Client: The target is an anti-sigma factor antagonist from Spirochaetia.

Target sequence: MLDHKVRDGVLIVYLKGRLDVSIANEVEENLNDLIDNQGHKKVILNMQEVDYMSSSGFRACISTLRKLNSKEGALKISNIKPAVKRIFDVIELTSLFDICETEDEALKSF

Starting minibinder sequence: SAAVERRLIRLSRQALKAAKQGDSARIEEALARMQKIVEENPSEELANIYQSAKFRVQFYIEDANQ

In silico complex, binder last:
């Protein structure tokens, strides 16, 4: 399903490709399982291999943020490519998410 | 198309500003102008900007009401 690992008690999820409607829904479902059923509260979404993000992809990220906040957890996003970062900036998502340049930076900032 | 994209981005920011001010008329006006632009200039990228802006505004309104 989702490529992921745990480092120092932090779940790191590796998103890839084009996060269109169908992929975004699958990502959200798997994240829900990892958080709700497996109990992860500290999550990094590593976006190094994400080339495109639709409105559904943004919705999945926001849904995940709300879920983690409700469980006193935290969500960080790392390694956003410039093209995707630009859309985050355009619709003012950069002030909503804790965005780090690298996975290691995100990990240390927990 | 760069000019069209810049206009959509400007309208997106106007819609969000209006949402923060609780100005429903300005939200609707900005979103309607964006919709017309996308209908007149069909592209996946422009449509994504429009849909993302609608979602961002809706999220702000819902979050403010909680």
């Amino acid at each position: 399903m989702l490529d992921h690992k745990v480092r120092d008690g932090v779940l790191i999820v590796y998103l890839k490709g084009r996060l269109d409607v169908s992929i975004a829904n699958e990502v959200e479902e798997n994240l829900n399982d990892l958080i709700d059923n497996q109990g992860h509260k500290k999550v990094i979404l590593n976006m190094q291999e994400v080339d495109y993000m639709s409105s559904s992809g943004f919705r999945a990220c926001i849904s995940t943020l709300r879920k983690l906040n409700s469980k006193e957890g935290a969500l960080k996003i790392s390694n956003i490519k410039p093209a995707v970062k630009r859309i985050f900036d355009v619709i003012e998502l950069t002030s909503l998410f804790d965005i780090c340049e690298t996975e290691d930076e995100a990990l240390k900032s927990f | 198309s760069a000019a069209v994209e810049r206009r959509l981005i400007r309208l997106s920011r106007q819609a969000l500003k209006a949402a923060k001010q609780g100005d429903s008329a300005r939200i609707e006006e900005a979103l309607a102008r964006m919709q017309k632009i996308v209908e007149e200039n069909p592209s996946e990228e422009l449509a994504n900007i429009y849909q993302s802006a609608k979602f961002r505004v809706q999220f702000y309104i819902e979050d403010a009401n909680q």

Consultant: Every structure and every effect on binding here is a computed prediction, not a measurement.

Client: True or false: changing the binder's Phe55 to Leu makes it a weaker binder.

Consultant: False, it is predicted to become stronger, and this mutant is now the running best. Phe55, on helix 3, rests against the target's Arg59. Leucine keeps that contact and also reaches the target's Phe58 and Ile62, although binder Lys20 loses its salt bridge to target Glu92. A branched side chain may fit this hydrophobic patch better than a flat ring.

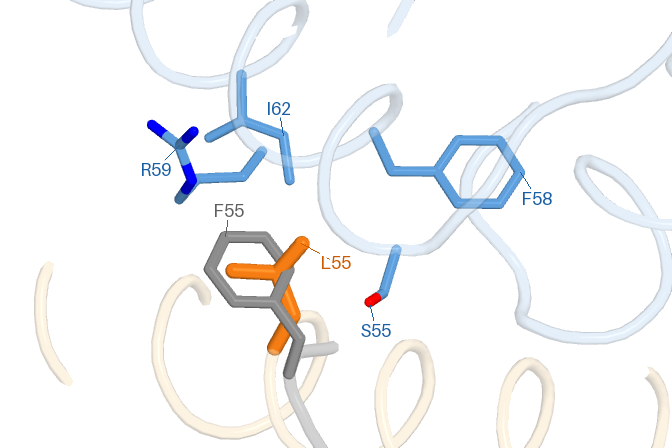
Phe55 to Leu, with the old side chain gray, the new one orange, and target Ser55, Phe58, Arg59 and Ile62 blue. In every panel, a dashed line is a polar contact in that particular model; some don't hold up in repeat predictions, and the text doesn't count them.

Client: Does binding rise after Ile9 to Tyr, on the binder's helix 1?

Consultant: No, predicted binding falls, so Ile9 stays. Both side chains lie against target Val90, but with tyrosine, binder Glu5 loses its salt bridge to target Arg86 and binder Ser52 parts from target Ile91. The larger ring may nudge the neighbouring contacts out of place.

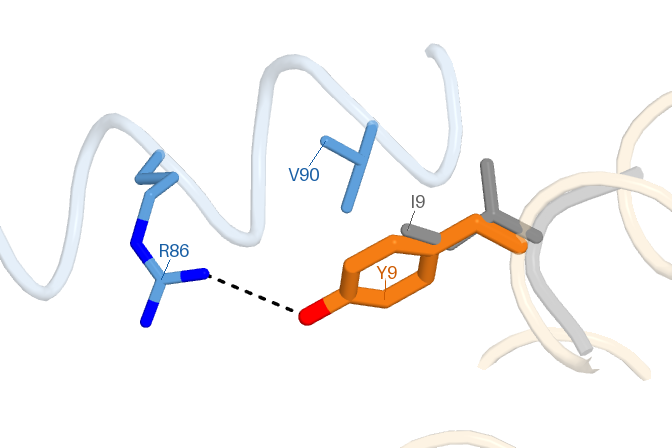
Ile9 to Tyr, with target Arg86 and Val90.

Client: True or false: Gln51 to Asn, on the binder's helix 3, strengthens binding.

Consultant: False; modelled binding is essentially unchanged, and Gln51 stays. Either amide only grazes target Ser55, so shortening the side chain probably has little to disturb.

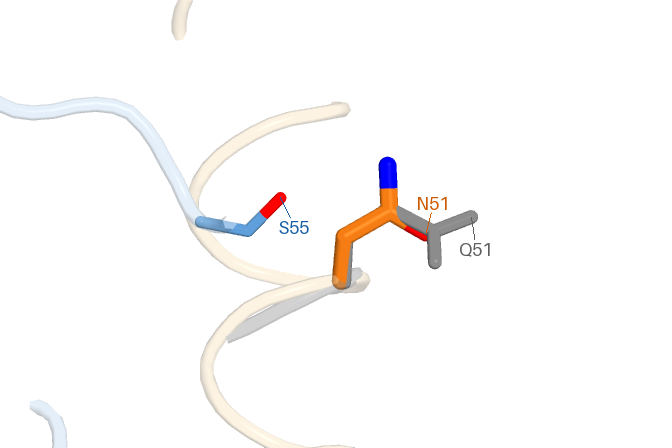
Gln51 to Asn, with target Ser55.

Client: True or false: Arg56 to Trp, on the same helix, weakens the binder.

Consultant: True, it is predicted to be weaker, and the edit is dropped. Arginine hydrogen-bonds to the backbone of target Glu92 and lies along Leu93 and Leu96. Tryptophan bonds to the backbone of target Ile91 instead and keeps only Leu96 of that pair. Binder Phe59 trades target Leu96 for new contacts with Arg59 and Arg66, and binder Ser52 loses target Ile91, suggesting that the rigid ring unsettles the surrounding fit.

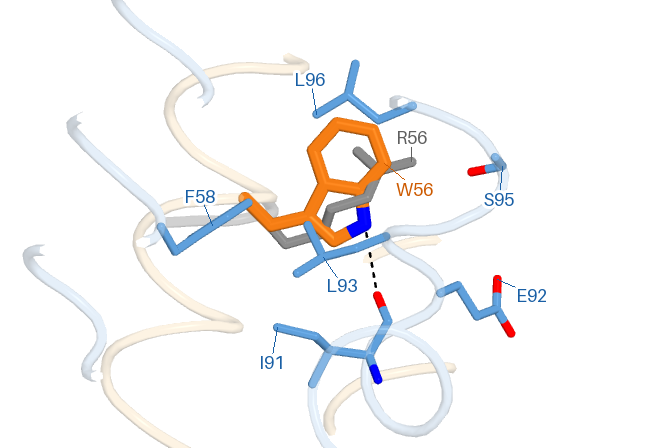
Arg56 to Trp, with target Ile91, Glu92, Leu93 and Leu96.

Client: Determine whether binding rises after Arg56 to Tyr instead.

Consultant: No, it falls in the prediction, so Arg56 remains. Tyrosine touches the target's Phe58, Glu92, Leu93 and Leu96 and hydrogen-bonds to its Ser95. Like tryptophan, however, it gives up the bond to the Glu92 backbone and separates binder Ser52 from target Ile91. Those shared losses may outweigh the added packing.

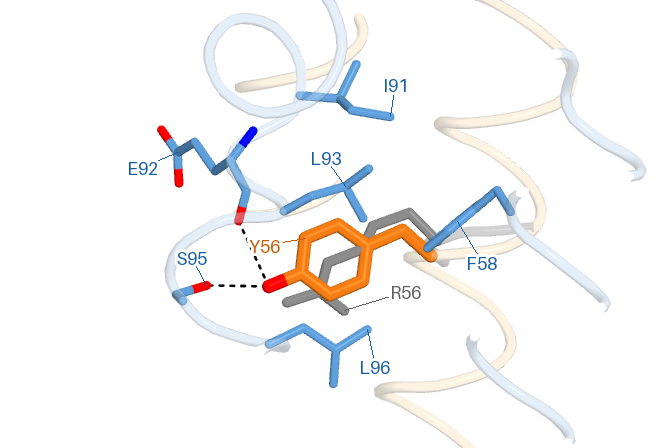
Arg56 to Tyr, with target Phe58, Glu92, Leu93, Ser95 and Leu96.

Client: True or false: Ser12 to Ile, on the binder's helix 1, strengthens binding.

Consultant: True, predicted binding improves, and Ile12 joins Leu55 in the running best. Serine has no lasting contact with the target, whereas isoleucine reaches its Val90. Binder Leu16 also gains target Ile91, binder Ser52 gains target Ser55, and binder Lys20 regains its salt bridge to target Glu92. A larger, nonpolar side chain plausibly fills a gap and helps seat the helix.

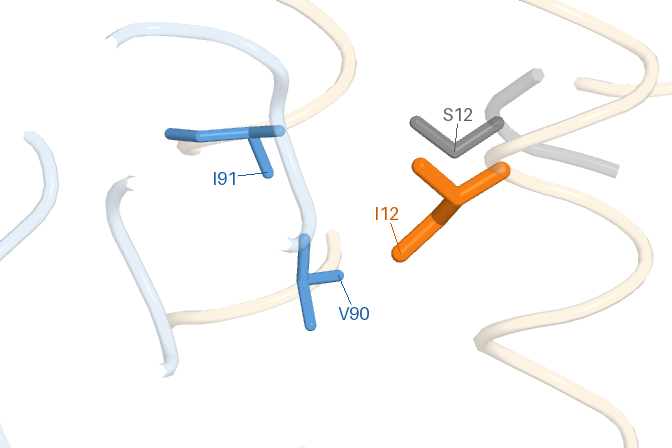
Ser12 to Ile, with target Val90 and Ile91.

Client: True or false: Phe59 to Tyr, on helix 3, makes the binder weaker.

Consultant: False; its computed binding barely shifts, and the running best stands. Both rings lean on the target's Ile62 and Arg66. Tyrosine lets go of target Leu96, apparently at little net cost.

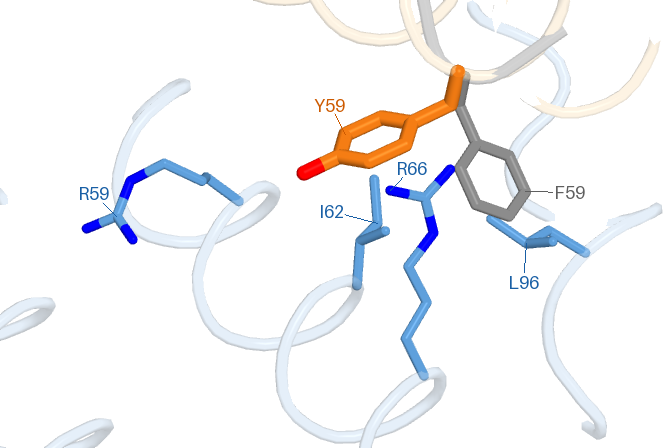
Phe59 to Tyr, with target Arg59, Ile62, Arg66 and Leu96.

Client: Does binding rise after Leu16 to Pro, on the binder's helix 1?

Consultant: No, it is predicted to fall sharply, so Leu16 is kept. Leucine sits against the target's Ile91 and Glu92, while proline makes no stable contact. The binder's Lys20 salt bridge goes too, and its Leu55 slips from target Phe58 and Ile62 to Ser55, though its Ile12 gains target Ile91. Proline lacks the backbone hydrogen that a helix needs for bonding, so a distorted helix could explain such widespread changes.

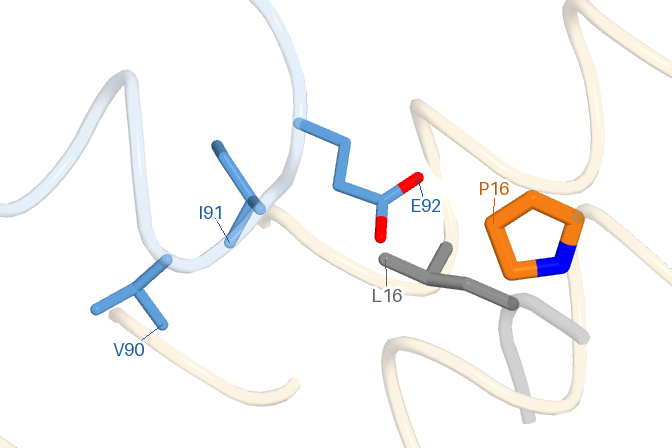
Leu16 to Pro, with target Val90, Ile91 and Glu92.

Client: True or false: Ser52 to Asp, on the binder's helix 3, strengthens binding.

Consultant: False; predicted binding gets far weaker, and Ser52 stays. Serine nestles against the target's Ser55, Phe58 and Ile91. The mutant cannot be placed reliably on the target, so its contacts are unknown. The likely difficulty is burying a larger, charged group in a tight, mostly nonpolar spot.

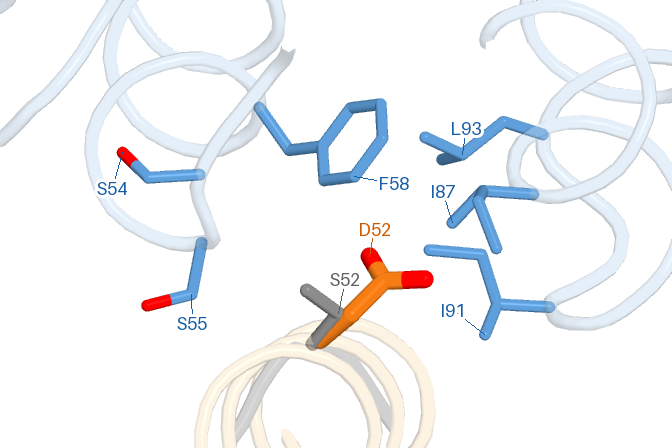
Ser52 to Asp, laid onto the earlier design's pose, with target Ser55, Phe58, Ile87 and Ile91.

Client: True or false: Phe59 to Val makes the binder weaker.

Consultant: False, it is modelled as stronger, and Val59 is carried into the running best. Valine keeps the target's Ile62 and Leu96 and gives up the ring's contact with Arg66. Binder Ser52 also loses target Ser55, and binder Arg56 loses a hydrogen bond to the backbone of target Ile91. These losses do not explain the gain, though a compact side chain may sit more comfortably here.

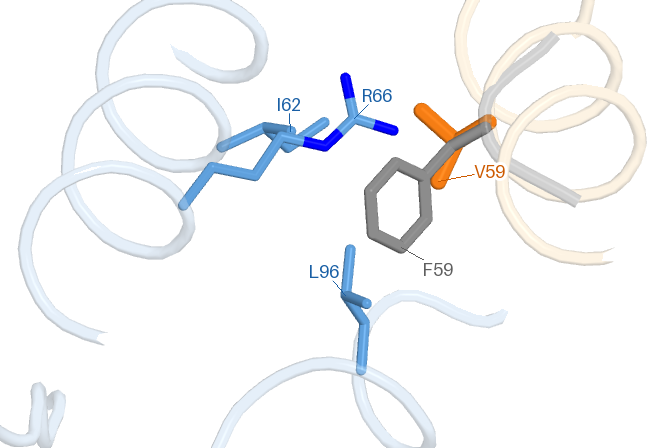
Phe59 to Val, with target Ile62, Arg66 and Leu96.

Client: With Ile12 and Val59 now in the binder, determine whether binding rises after Arg56 to Tyr.

Consultant: No, predicted binding falls steeply, so Arg56 stays. Here arginine touches the target's Ile91, Glu92 and Leu93 and hydrogen-bonds to both Ser95 and the Glu92 backbone. Tyrosine keeps the Ser95 bond and adds Leu96, but loses Ile91 and the backbone bond. On the binder's helix 1, Ile12 shifts from target Val90 to Ile91, Leu16 loses target Ile91, and Lys20 loses its salt bridge. Every aromatic replacement lacks the Glu92 backbone bond, which suggests that it matters.

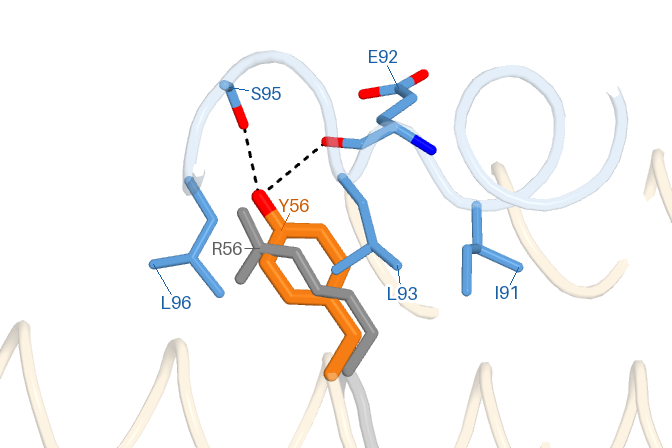
Arg56 to Tyr, with target Ile91, Glu92, Leu93, Ser95 and Leu96.

Client: True or false: changing the binder's Ile12 to Met strengthens binding.

Consultant: False; binding is expected to get weaker, and Ile12 is retained. Methionine keeps target Val90 and adds Ile91, but binder Arg56 loses its hold on that same Ile91, and binder Ile49 leaves target Ile87. The longer, more flexible chain may crowd helix 3 of the binder.

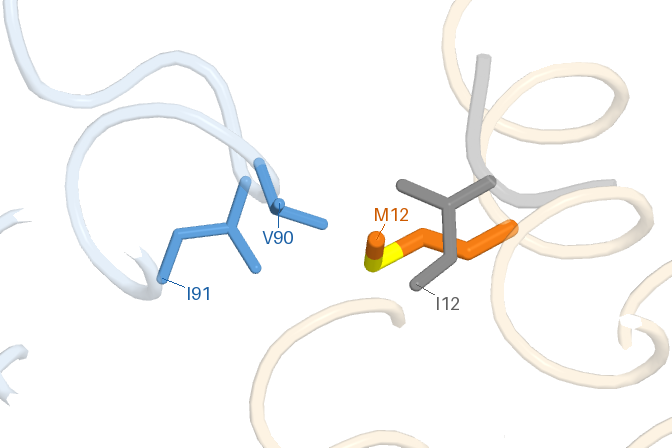
Ile12 to Met, with target Val90 and Ile91.

Client: True or false: Glu5 to Asp, on helix 1, weakens the binder.

Consultant: False; predicted binding hardly moves, and the running best keeps Glu5. The shorter acid no longer forms the salt bridge to target Arg86, and binder Ile9 comes away from target Val90. The bridge seems dispensable, as charge pairs exposed to water often are.

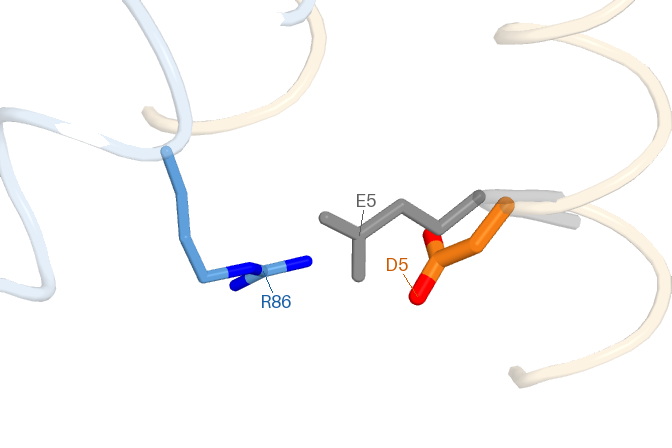
Glu5 to Asp, with target Arg86.

Client: Does binding rise after Ala53 to Glu, on the binder's helix 3?

Consultant: No, it drops a long way in the prediction, so Ala53 stays. Alanine only brushes target Ile91, and the mutant has no trustworthy bound arrangement to compare. There is probably no room for a long, charged side chain beside that hydrophobic residue. A position can make little contact and still be tightly constrained.

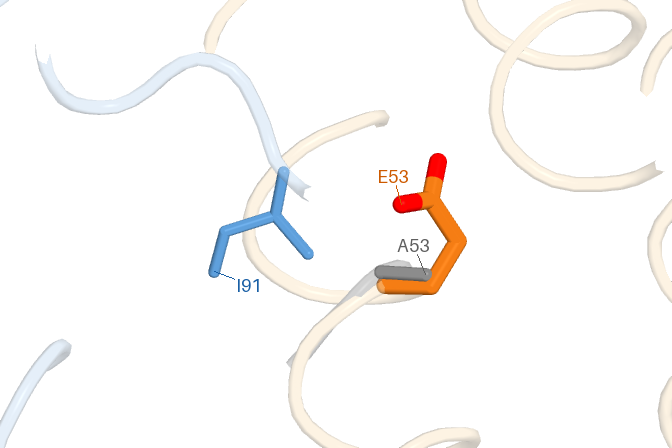
Ala53 to Glu, laid onto the earlier design's pose, with target Ile91.

Client: True or false: Asp63 to Leu, near the end of the binder's helix 3, strengthens binding.

Consultant: False; computed binding gets weaker, and Asp63 remains. Aspartate forms a salt bridge with target Arg66, whereas leucine finds no steady partner. Binder Ile49 loses target Ile87, and binder Arg56 loses target Leu93 while gaining a bond to the Ile91 backbone. A nonpolar group may be poorly suited to this charged edge.

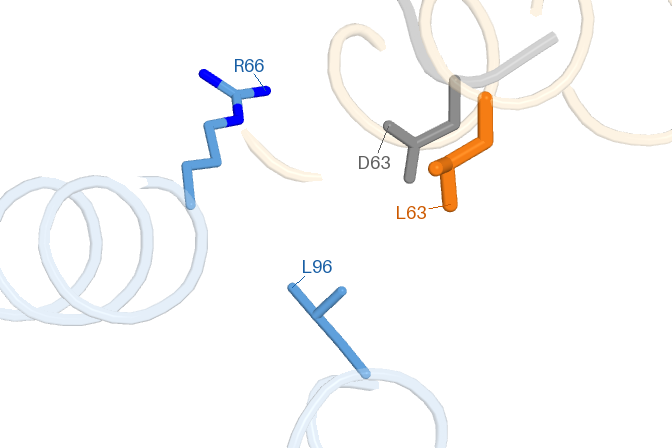
Asp63 to Leu, with target Arg66 and Leu96.

Client: True or false: Glu5 to Val makes the binder weaker.

Consultant: False; its predicted binding barely shifts, and the edit is not kept. Valine makes no lasting target contact, so the salt bridge to target Arg86 disappears, and binder Ile49 loses target Ile87. As with aspartate, the result suggests that this bridge contributes little.

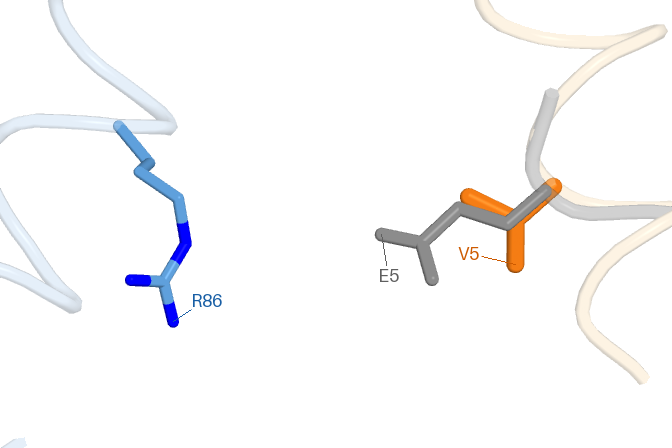
Glu5 to Val, with target Arg86.

Client: Determine whether binding rises after changing the binder's Asp63 to Glu.

Consultant: No, it stays flat in the prediction, and Asp63 is kept. Glutamate loses the bridge to target Arg66 and just skims Leu96. Binder Glu5 and Ile49 also lose target Arg86 and Ile87, respectively. Since both glutamate and leucine break the Arg66 bridge, that alone cannot explain leucine's penalty. Keeping a polar or negative group here may matter more.

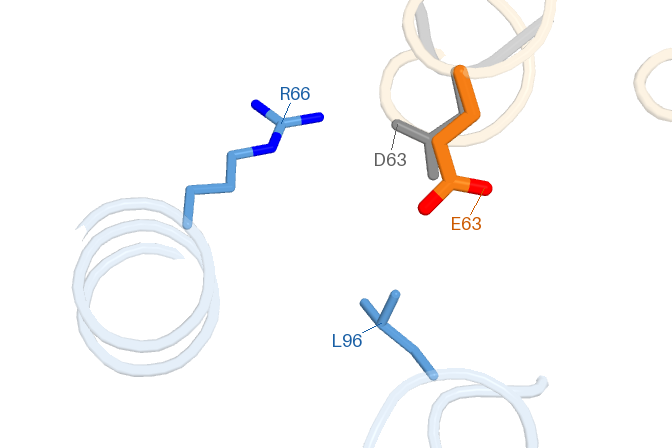
Asp63 to Glu, with target Arg66 and Leu96.

Client: Which design is best overall?

Consultant: The one combining Phe55 to Leu, Ser12 to Ile and Phe59 to Val. It is predicted to bind far better than the start, with a confidently modelled interface.

Its sequence: SAAVERRLIRLIRQALKAAKQGDSARIEEALARMQKIVEENPSEELANIYQSAKLRVQVYIEDANQ

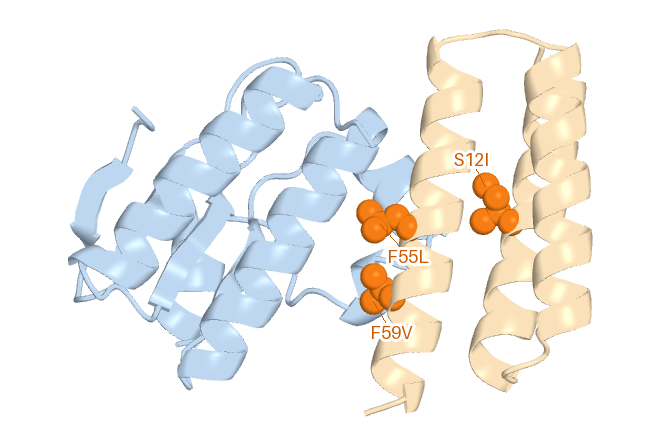
The final complex, with the target pale blue, the binder pale orange, and the changed side chains Ile12, Leu55 and Val59 as orange spheres.

Client: What does this target want from a binder?

Consultant: The predictions favor aliphatic side chains of the right size on two hydrophobic patches. On binder helix 1, Ile9, Ile12 and Leu16 cover the target's Val90 and Ile91. On helix 3, Leu55 and Val59 cover its Phe58, Ile62 and Leu96. Between the patches, they favor small, uncharged residues at binder positions 52 and 53, and arginine at 56, bonded to the backbone of target Glu92.

At the edge, either acid suits binder position 63 near target Arg66, while position 5 is tolerant. Binder Asn48 hydrogen-bonds to target Tyr52 and the backbone of Met53 and Ser55, but no mutant tests its importance.

The predictions argue most strongly against proline at binder position 16, acids at 52 or 53, and an aromatic ring at 56. They also disfavor tyrosine at 9, methionine at 12 and leucine at 63. How well a side chain fits with its neighbours appears to count for more than how much of the target it touches.